A tyrosine sits in a loop of the target, a serine/threonine-protein kinase from Sordariomycetes, just ahead of a pair of strands. A 64-residue minibinder lays helices, loops and a strand across this site. Every structure and binding outcome here comes from computation, and none has been measured.

Target sequence: MGSVSTRWDIIKYYGCRTARDRITSLVLKSYDCTLTQFARQPGFKDLDKEKFLDGLESAVAYVHSLGLAHNDINPDNIMMGEDGMPVLIDFGSCAPYGQNLQSLGTDGWYEEVFFTSEKSHDNFAMKKMRSWIQDPPV

Starting binder: QRTFEELISIFRAAGLKIYKSDEEIREDLGGNYTVIDLTPYSDEEAIEIIERQLPIILHQKAEQ

A model of the two together, with the target as the first chain:
């Protein structure tokens, strides 16, 4: 009971802002740089891509262990953490398996148009991520 | 679907901060934060956005 598990590879929520009995925003930890942005920087060639992907897969496995799928995994939803390791962000499409979704994933990062939360959407995106990181288009 | 009052209670019970102004956020966190702005949405829509993220929010254990 005294131990606390804090994940550094999932976006941290600090709380919410309120006004007039309404929640007006969610307050989250800030990160400087998406994976998409980092792929354009000189430091990208020095990235330990296998370690990075292992960290990202660990984050995704954690989400799946909760019975949830992210449903929008792509390089714009991965931030570079302070230690250069991945932070999974944007849980706006995240839902328990089988739940109806209002929005689709990101073009190019899902296999077929989908309308329900499924682990397979994340697995497809992660497979693409492994090849994408070796030769990003920019 | 929950009300905002119920969601605020859940946040508080989980040890998350309830900020009453942008100044309170800056005093607590400095400039090292970002927001998901819910003001463009109806109350019903904003509640749904929060509820989709609750499982992740609550499992973070914003301890101490």
């Amino acid at each position: 009971m005294g131990s606390v598990s804090t994940r550094w590879d999932i976006i941290k929520y600090y709380g919410c802002r309120t006004a007039r009995d309404r929640i007006t925003s969610l307050v989250l930890k800030s990160y400087d740089c998406t994976l998409t942005q980092f792929a354009r920087q000189p430091g990208f060639k020095d990235l330990d891509k296998e370690k990075f992907l292992d960290g990202l897969e660990s984050a995704v496995a954690y989400v799946h262990s909760l019975g949830l799928a992210h449903n929008d995994i792509n390089p714009d939803n991965i931030m570079m953490g302070e230690d250069g390791m991945p932070v999974l962000i944007d849980f706006g499409s995240c839902a328990p398996y089988g739940q109806n979704l209002q929005s689709l994933g990101t073009d190019g990062w899902y296999e077929e148009v989908f309308f329900t939360s499924e682990k397979s959407h994340d697995n497809f995106a992660m497979k693409k991520m492994r090849s994408w990181i070796q030769d990003p288009p920019v | 679907q929950r009300t905002f009052e119920e969601l605020i209670s859940i946040f508080r019970a989980a040890g998350l901060k309830i900020y009453k102004s942008d100044e309170e956020i800056r005093e607590d966190l400095g400039g090292n934060y970002t927001v998901i702005d819910l003001t463009p949405y109806s109350d019903e829509e904003a509640i749904e956005i929060i509820e989709r993220q609750l499982p992740i929010i609550l499992h973070q254990k914003a301890e101490q």

Each round makes substitutions in the parent, the best binder so far, and is compared with it.

Problem: What do Ile18Val and Lys20Asp, both in the loop after the binder's first helix, do to the starting design?

Solution: The variant is level by the score, so the parent stays. Both old residues only graze the target. Val18 now rests on target Cys16, while Asp20 hydrogen-bonds to target Thr18 and, through its backbone, to Arg17. These added contacts bring no predicted gain.

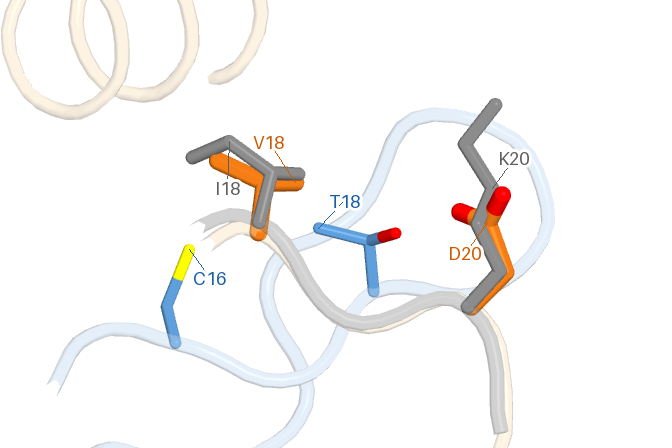
Lys20Asp and Ile18Val beside target Cys16 and Thr18, with old side chains gray, new ones orange and target residues blue. In every panel, a dashed line is a polar contact in that particular model; the discussion ignores those that don't recur across predictions.

Problem: What if Ile18Val and Lys20Asp come with Asn32Asp and Gln53His?

Solution: This design is superior by the score, and all four substitutions carry forward. In a binder loop, Asp32 forms a salt bridge with target Lys29, which asparagine hardly reached. In the third helix, His53 keeps glutamine's hold on target Tyr13 and Phe91, including the Tyr13 hydrogen bond, and its flat ring also meets Leu26 and Gly92. Since the first pair alone changed nothing, the gain probably involves Asp32, His53 or both.

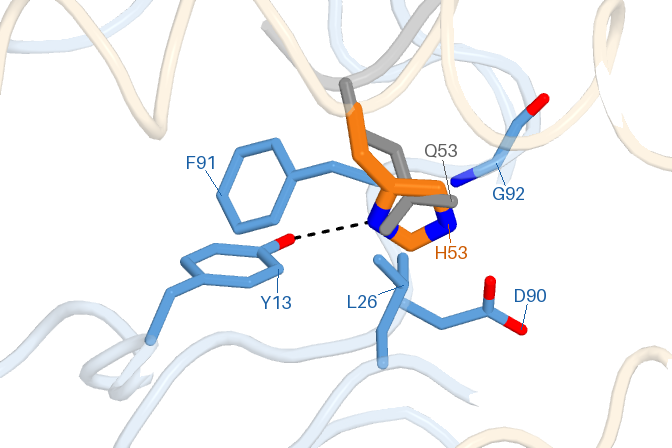
Gln53His among target Tyr13, Leu26, Phe91 and Gly92.

Problem: How does the parent respond to Val18Met, Tyr19Asn, Asp32Tyr and His53Phe?

Solution: The result is far inferior by the score. Phe53 cannot hydrogen-bond to target Tyr13, and it trades Leu26 and Gly92 for Leu66 and Leu68. Tyr32 finds new contacts around target Ser30 but gives up the salt bridge, Asn19 loses target Val27, and Met18 still touches Cys16. The lost polar pairings may matter, though no substitution is isolated.

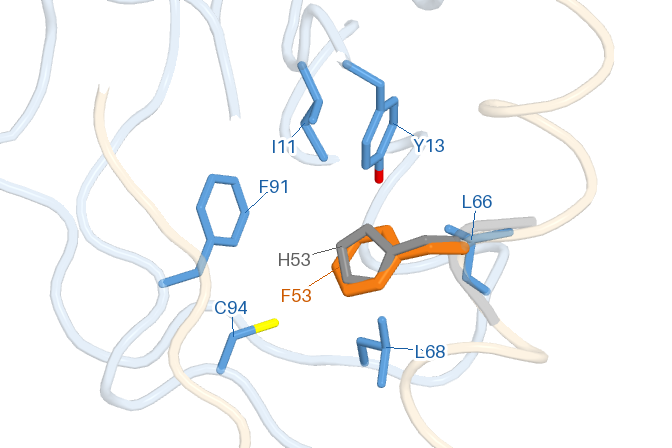
His53Phe near target Tyr13, Leu66, Leu68 and Phe91, with the old binder laid onto the new pose.

Problem: Where do Phe4Tyr, Asp22Ile, Thr34Met and Gln60Met leave the design?

Solution: They leave it inferior by the score. Ile22, in the second helix, touches target Arg17 but cannot form aspartate's salt bridge. Met60, in the third, swaps glutamine's hydrogen bonds to the backbone of target Ile11 and Tyr13 for contact with Ile10. Tyr4 and Met34 keep the old partners, so the two lost polar links are the likelier cause.

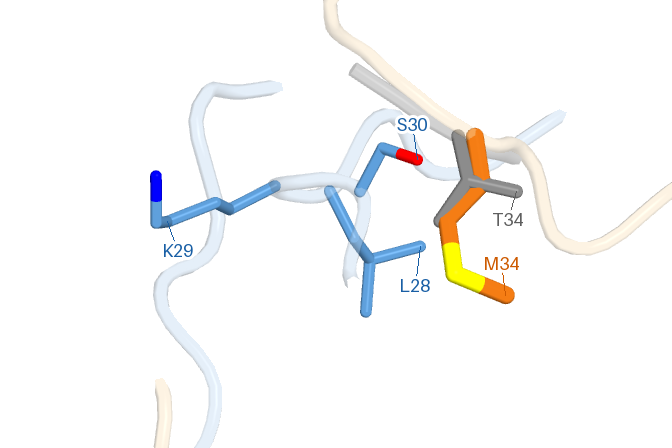
Thr34Met beside target Leu28, Lys29 and Ser30.

Problem: What follows from Phe11Leu in the first helix and His53Met in the third?

Solution: By the score, the pair is far inferior. Phe11 spans target Gly15, Cys16 and Leu26, whereas leucine reaches only Cys16. Met53 stays against target Tyr13 and Phe91 but loses the hydrogen bond, Leu26 and Gly92. Removing both rings probably leaves the patch around Leu26 poorly filled.

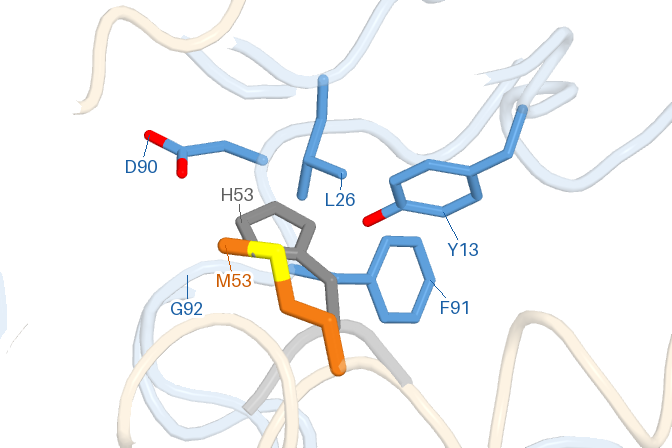
His53Met among target Tyr13, Leu26, Phe91 and Gly92.

Problem: Do Thr39Ile and Asp43Glu make a difference?

Solution: The score is about unchanged, and neither is kept. Ile39, in the loop after the binder's strand, lies on target Thr24 as threonine did. The longer Glu43 loses the salt bridge to target Arg22, suggesting that this pairing is dispensable.

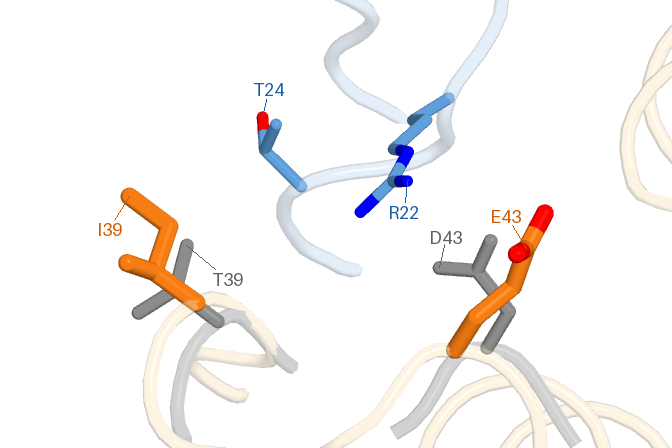
Thr39Ile and Asp43Glu near target Arg22 and Thr24.

Problem: How does a binder with Lys17Arg, Val18Thr, Leu29Met and Ile57Lys fare?

Solution: It is far inferior by the score. Arg17 preserves the backbone bonds, Thr18 shifts from target Cys16 to target Thr18, and Met29 adds Val27 to its Tyr14 contact. In the third helix, Ile57 had leaned on target Tyr13, but lysine reaches for the Cys94 backbone instead. Putting a charge where a hydrophobic side chain covered that ring may be costly, although binder Tyr19 also loses contacts.

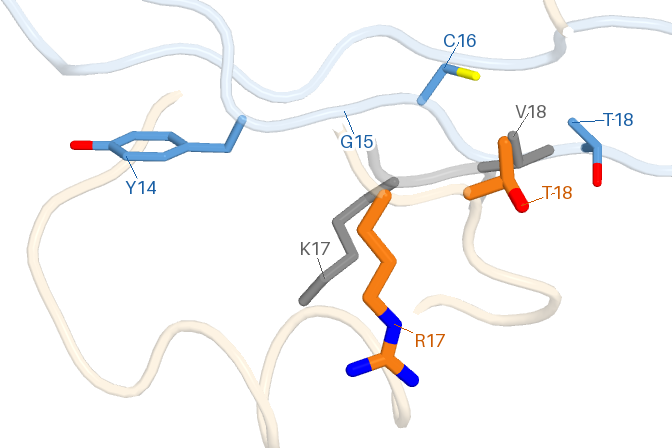
Lys17Arg and Val18Thr along target Tyr14, Gly15, Cys16 and Thr18.

Problem: What comes of Phe4Tyr, Arg52Gly, Ile56Leu and Glu63Val?

Solution: A design far inferior by the score emerges. Tyr4 keeps its partners, but the third helix loosens. Gly52 loses arginine's hold on target Gly92 and Gln102, Leu56 keeps Phe91 but not Leu68, and Val63 forfeits a hydrogen bond to Tyr62. Glycine also tends to destabilize helices, which could compound these losses.

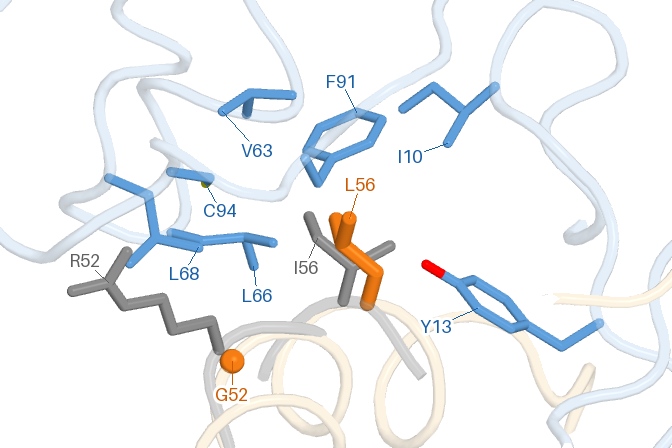
Ile56Leu and Arg52Gly near target Tyr13, Leu68, Phe91 and Cys94.

Problem: What is the effect of Tyr19His, Asp32Glu, Thr39Val and Arg52Gln?

Solution: The variant proves inferior by the score. His19 retains the loop's backbone bonds but no longer covers target Arg17 and Val27. Glu32, despite its matching charge, misses target Lys29, so side-chain length seems to matter there. Gln52 scarcely reaches target Gly92, while Val39 stays on Thr24. Any of the three losses could contribute.

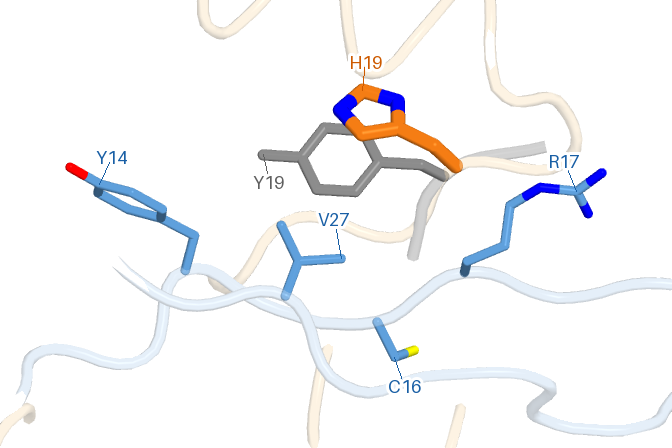
Tyr19His beside target Tyr14, Cys16, Arg17 and Val27.

Problem: How do Ile8Val, Ser21Gln, Leu29Phe and Glu63Asp compare with the parent?

Solution: They tie with it by the score and are set aside. The smaller Val8, in the first helix, loses target Thr18 but holds Ile23. Phe29 still meets target Tyr14, Asp63 still hydrogen-bonds to Tyr62, and Gln21 remains peripheral. Largely preserved roles may explain the tolerance.

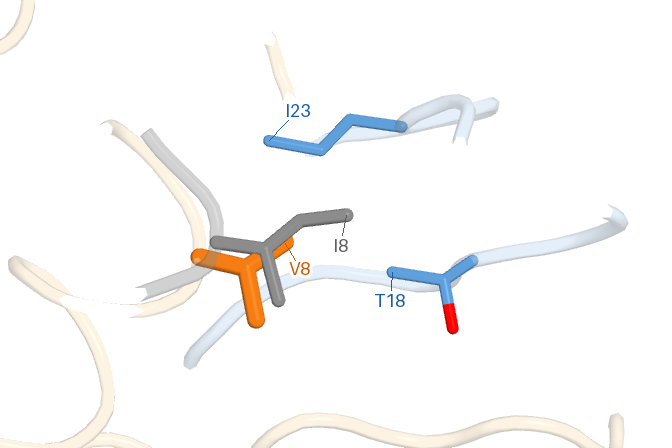
Ile8Val beside target Thr18 and Ile23.

Problem: What happens with Phe11Asp, Asp37Gly, Leu38Ile and His53Lys?

Solution: The score rates this binder far inferior. Asp11 abandons phenylalanine's partners for target Tyr13, and Lys53 retains only Leu26. Ile38 keeps its backbone bond to target Thr24 while shifting from Ser25 to Ile23, and position 37 makes little contact either way. Replacing two rings with charges in a largely hydrophobic patch is the most plausible cause.

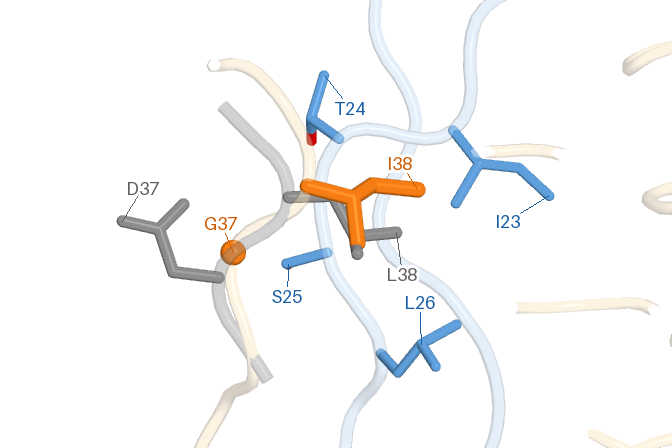
Leu38Ile and Asp37Gly along target Ile23, Thr24, Ser25 and Leu26.

Problem: What do Leu7Lys and Leu38Arg bring?

Solution: Together they are far inferior by the score. Leu38, just past the binder's strand, lies on target Thr24 and Ser25 and shares a backbone bond with Thr24, whereas arginine makes no lasting contact. Position 7 only brushes the target, yet binder Phe4 and Ile8 both lose target Ile23. The new charges may disturb the binder's own packing as well as the interface.

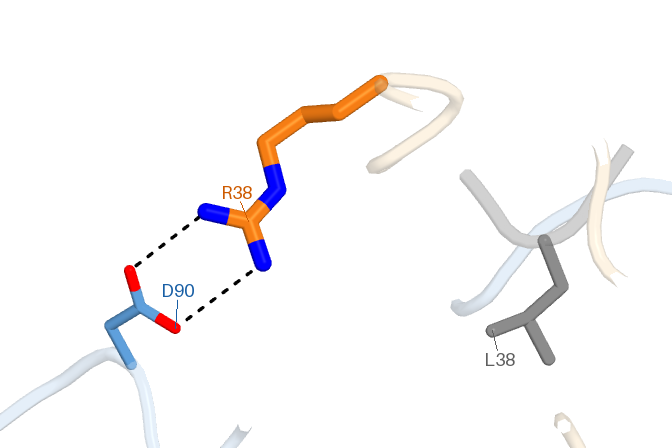
Leu38Arg with target Asp90, the old binder laid onto the new pose.

Problem: How does the loop after the first helix take Leu16Val and Lys17Pro?

Solution: The design is superior by the score and becomes the parent, with both substitutions. Val16 largely withdraws from target Tyr14 and Gly15. Pro17, lacking an amide hydrogen, loses the backbone bond to Tyr14 but keeps the one to Cys16. Elsewhere, binder Phe11 gains target Ile23 while losing Gly15, and binder Arg52 bonds to the Asn100 backbone. The local contacts do not explain the gain, though proline may stiffen the loop in a suitable shape.

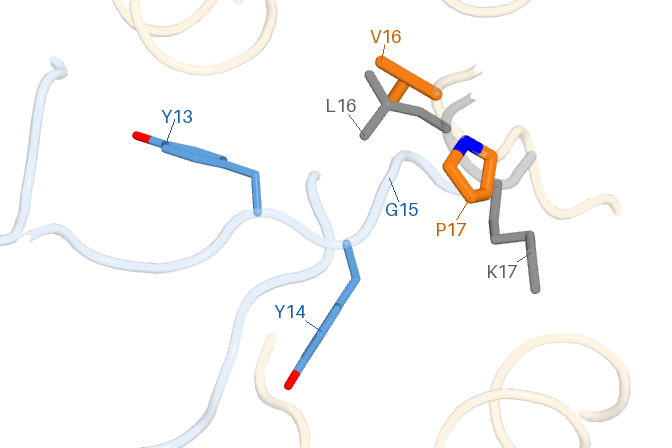
Lys17Pro and Leu16Val beside target Tyr13, Tyr14 and Gly15.

Problem: What results from Phe11Tyr, Pro55Asn, Ile56Val and Gln60His?

Solution: This combination is far inferior by the score. Tyr11 keeps target Cys16 but loses Ile23, and Asn55 stays on Leu68. Target Tyr13 loses two partners, as the shorter Val56 touches only Phe91 and His60 drops glutamine's hydrogen bonds to the Ile11 and Tyr13 backbone. Even modest changes around this tyrosine seem to add up.

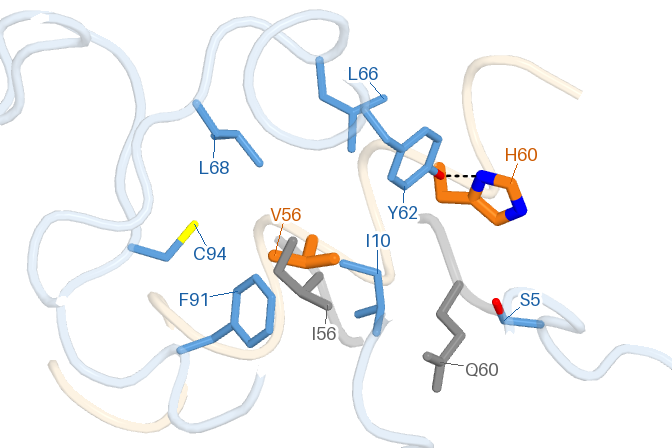
Ile56Val and Gln60His near target Tyr62, Leu66, Leu68 and Phe91.

Problem: Where does a design with Phe4Arg, Asp20Asn, Val35Glu and Leu38Met stand?

Solution: It stands level with the parent by the score and is not adopted. Arg4 brings a like charge close to target Arg22, while Glu35, on the binder's strand, adds a salt bridge to Arg17 and a hydrogen bond to Ser25. Asn20 still bonds to target Thr18, and Met38 keeps Thr24 and Ser25 but loses Arg22 and Ile23. Gains and losses may cancel.

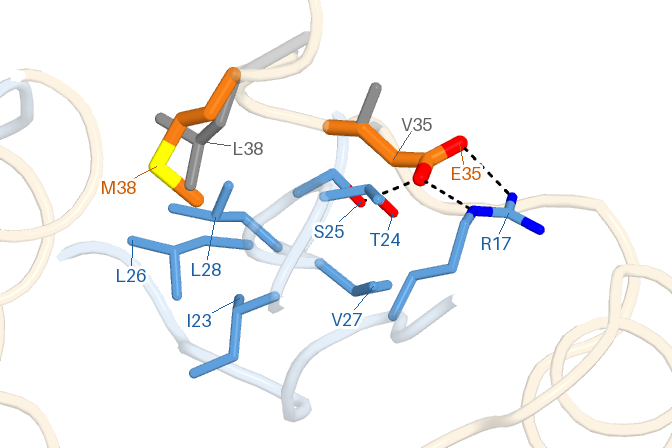
Leu38Met and Val35Glu by target Arg17, Thr24, Ser25 and Val27.

Problem: What changes with Asp20Ser and His59Lys?

Solution: Little changes by the score, so the parent remains. Ser20 loses the hydrogen bond to target Thr18 but keeps its backbone bond to Arg17. Lys59, late in the third helix, lies against target Leu66 as histidine did. Neither original side chain appears essential.

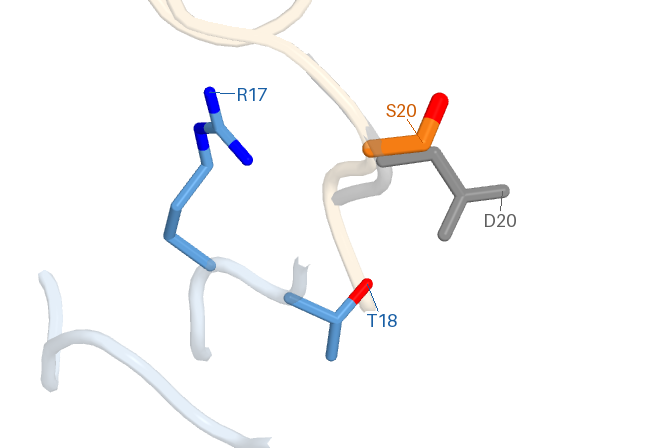
Asp20Ser beside target Arg17 and Thr18.

Problem: And if Asp20Ser is joined by Glu48Gly, His53Gln and His59Glu?

Solution: That binder is inferior by the score. Gln53 still hydrogen-bonds to target Tyr13 but gives up Leu26 and Gly92, which fits a benefit from histidine's ring. It cannot take all the blame, since Gly48 may weaken the third helix and Ser20 now hardly meets the target. Glu59 stays on target Leu66.

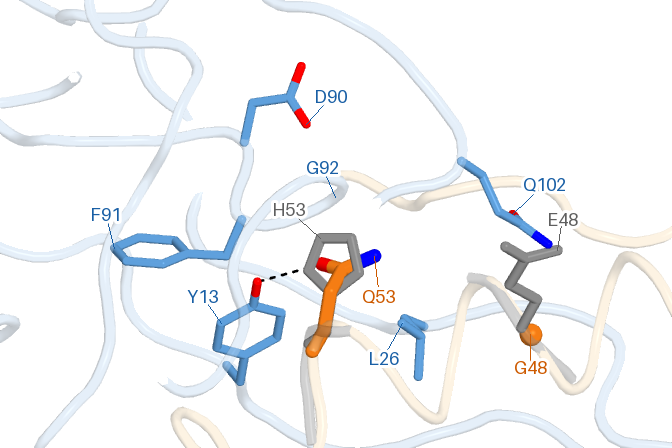
His53Gln and Glu48Gly with target Tyr13, Leu26, Phe91, Gly92 and Gln102.

Problem: How do Phe4Met and Ile50Val perform?

Solution: By the score they match the parent, which is retained. Met4 covers target Arg22 and Ile23 as phenylalanine did, and Val50, in the third helix, still reaches Ile23. This edge of the site seems to accept differently shaped hydrophobic side chains.

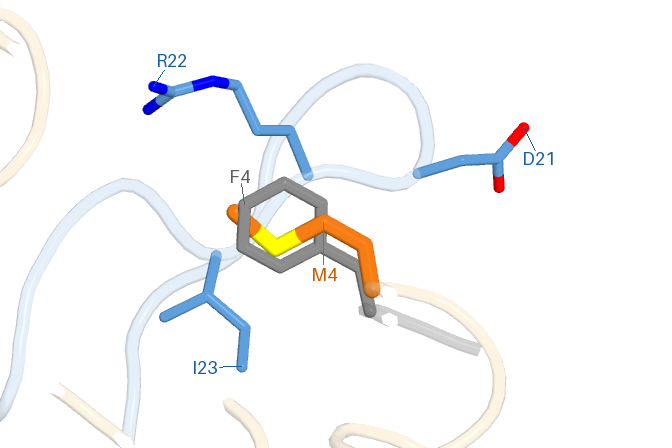
Phe4Met near target Asp21, Arg22 and Ile23.

Problem: What is the outcome of Phe11His and Tyr19Phe?

Solution: The variant is far inferior by the score. Phe19 preserves tyrosine's contacts and adds target Gly15. His11 leaves target Ile23 and hydrogen-bonds to Tyr13, while binder His53 loses both its bond and its packing with that residue. The polar newcomer may displace His53, though Tyr19Phe is not tested alone.

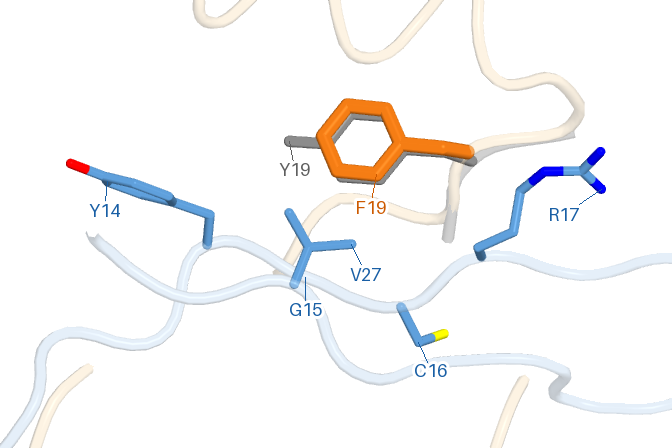
Tyr19Phe beside target Gly15, Cys16, Arg17 and Val27.

The best design overall comes from the Leu16Val and Lys17Pro round and also carries Ile18Val, Lys20Asp, Asn32Asp and Gln53His. It is far superior to the start by the score, and its predicted interface is confident.

Final binder: QRTFEELISIFRAAGVPVYDSDEEIREDLGGDYTVIDLTPYSDEEAIEIIERHLPIILHQKAEQ

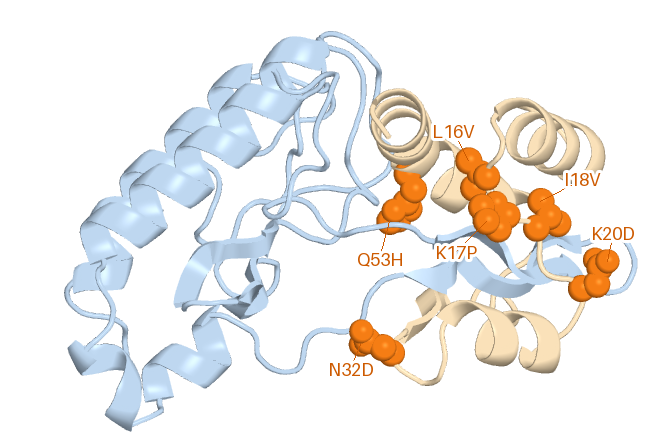
The whole final complex, with the target pale blue, the binder pale orange and side chains that differ from the start as orange spheres.

The predictions favor a binder that pairs its backbone with both target strands, using positions 17 to 20 along Cys16 to Thr18 and positions 34 to 38 along Thr24 to Leu28. They favor phenylalanine at binder position 11, against target Cys16 and Ile23, and histidine at 53, which both hydrogen-bonds to Tyr13 and fills the space by Leu26, Phe91 and Gly92. Every design replacing either is inferior, though always with other substitutions present.

Around target Tyr13, the preferred designs keep isoleucine at binder positions 56 and 57 and glutamine at 60 to bond to the backbone. They also keep Pro17 and Tyr19 in the binder's loop, Arg52 by target Gly92, a hydrophobic residue at 38, and aspartates at 22 and 32 facing target Arg17 and Lys29. Binder positions 4, 20, 39, 43 and 59 look more forgiving. The predictions argue against charges at 11, 38, 53 and 57, glycine within the third helix, and trading a well-placed polar contact for hydrophobic bulk.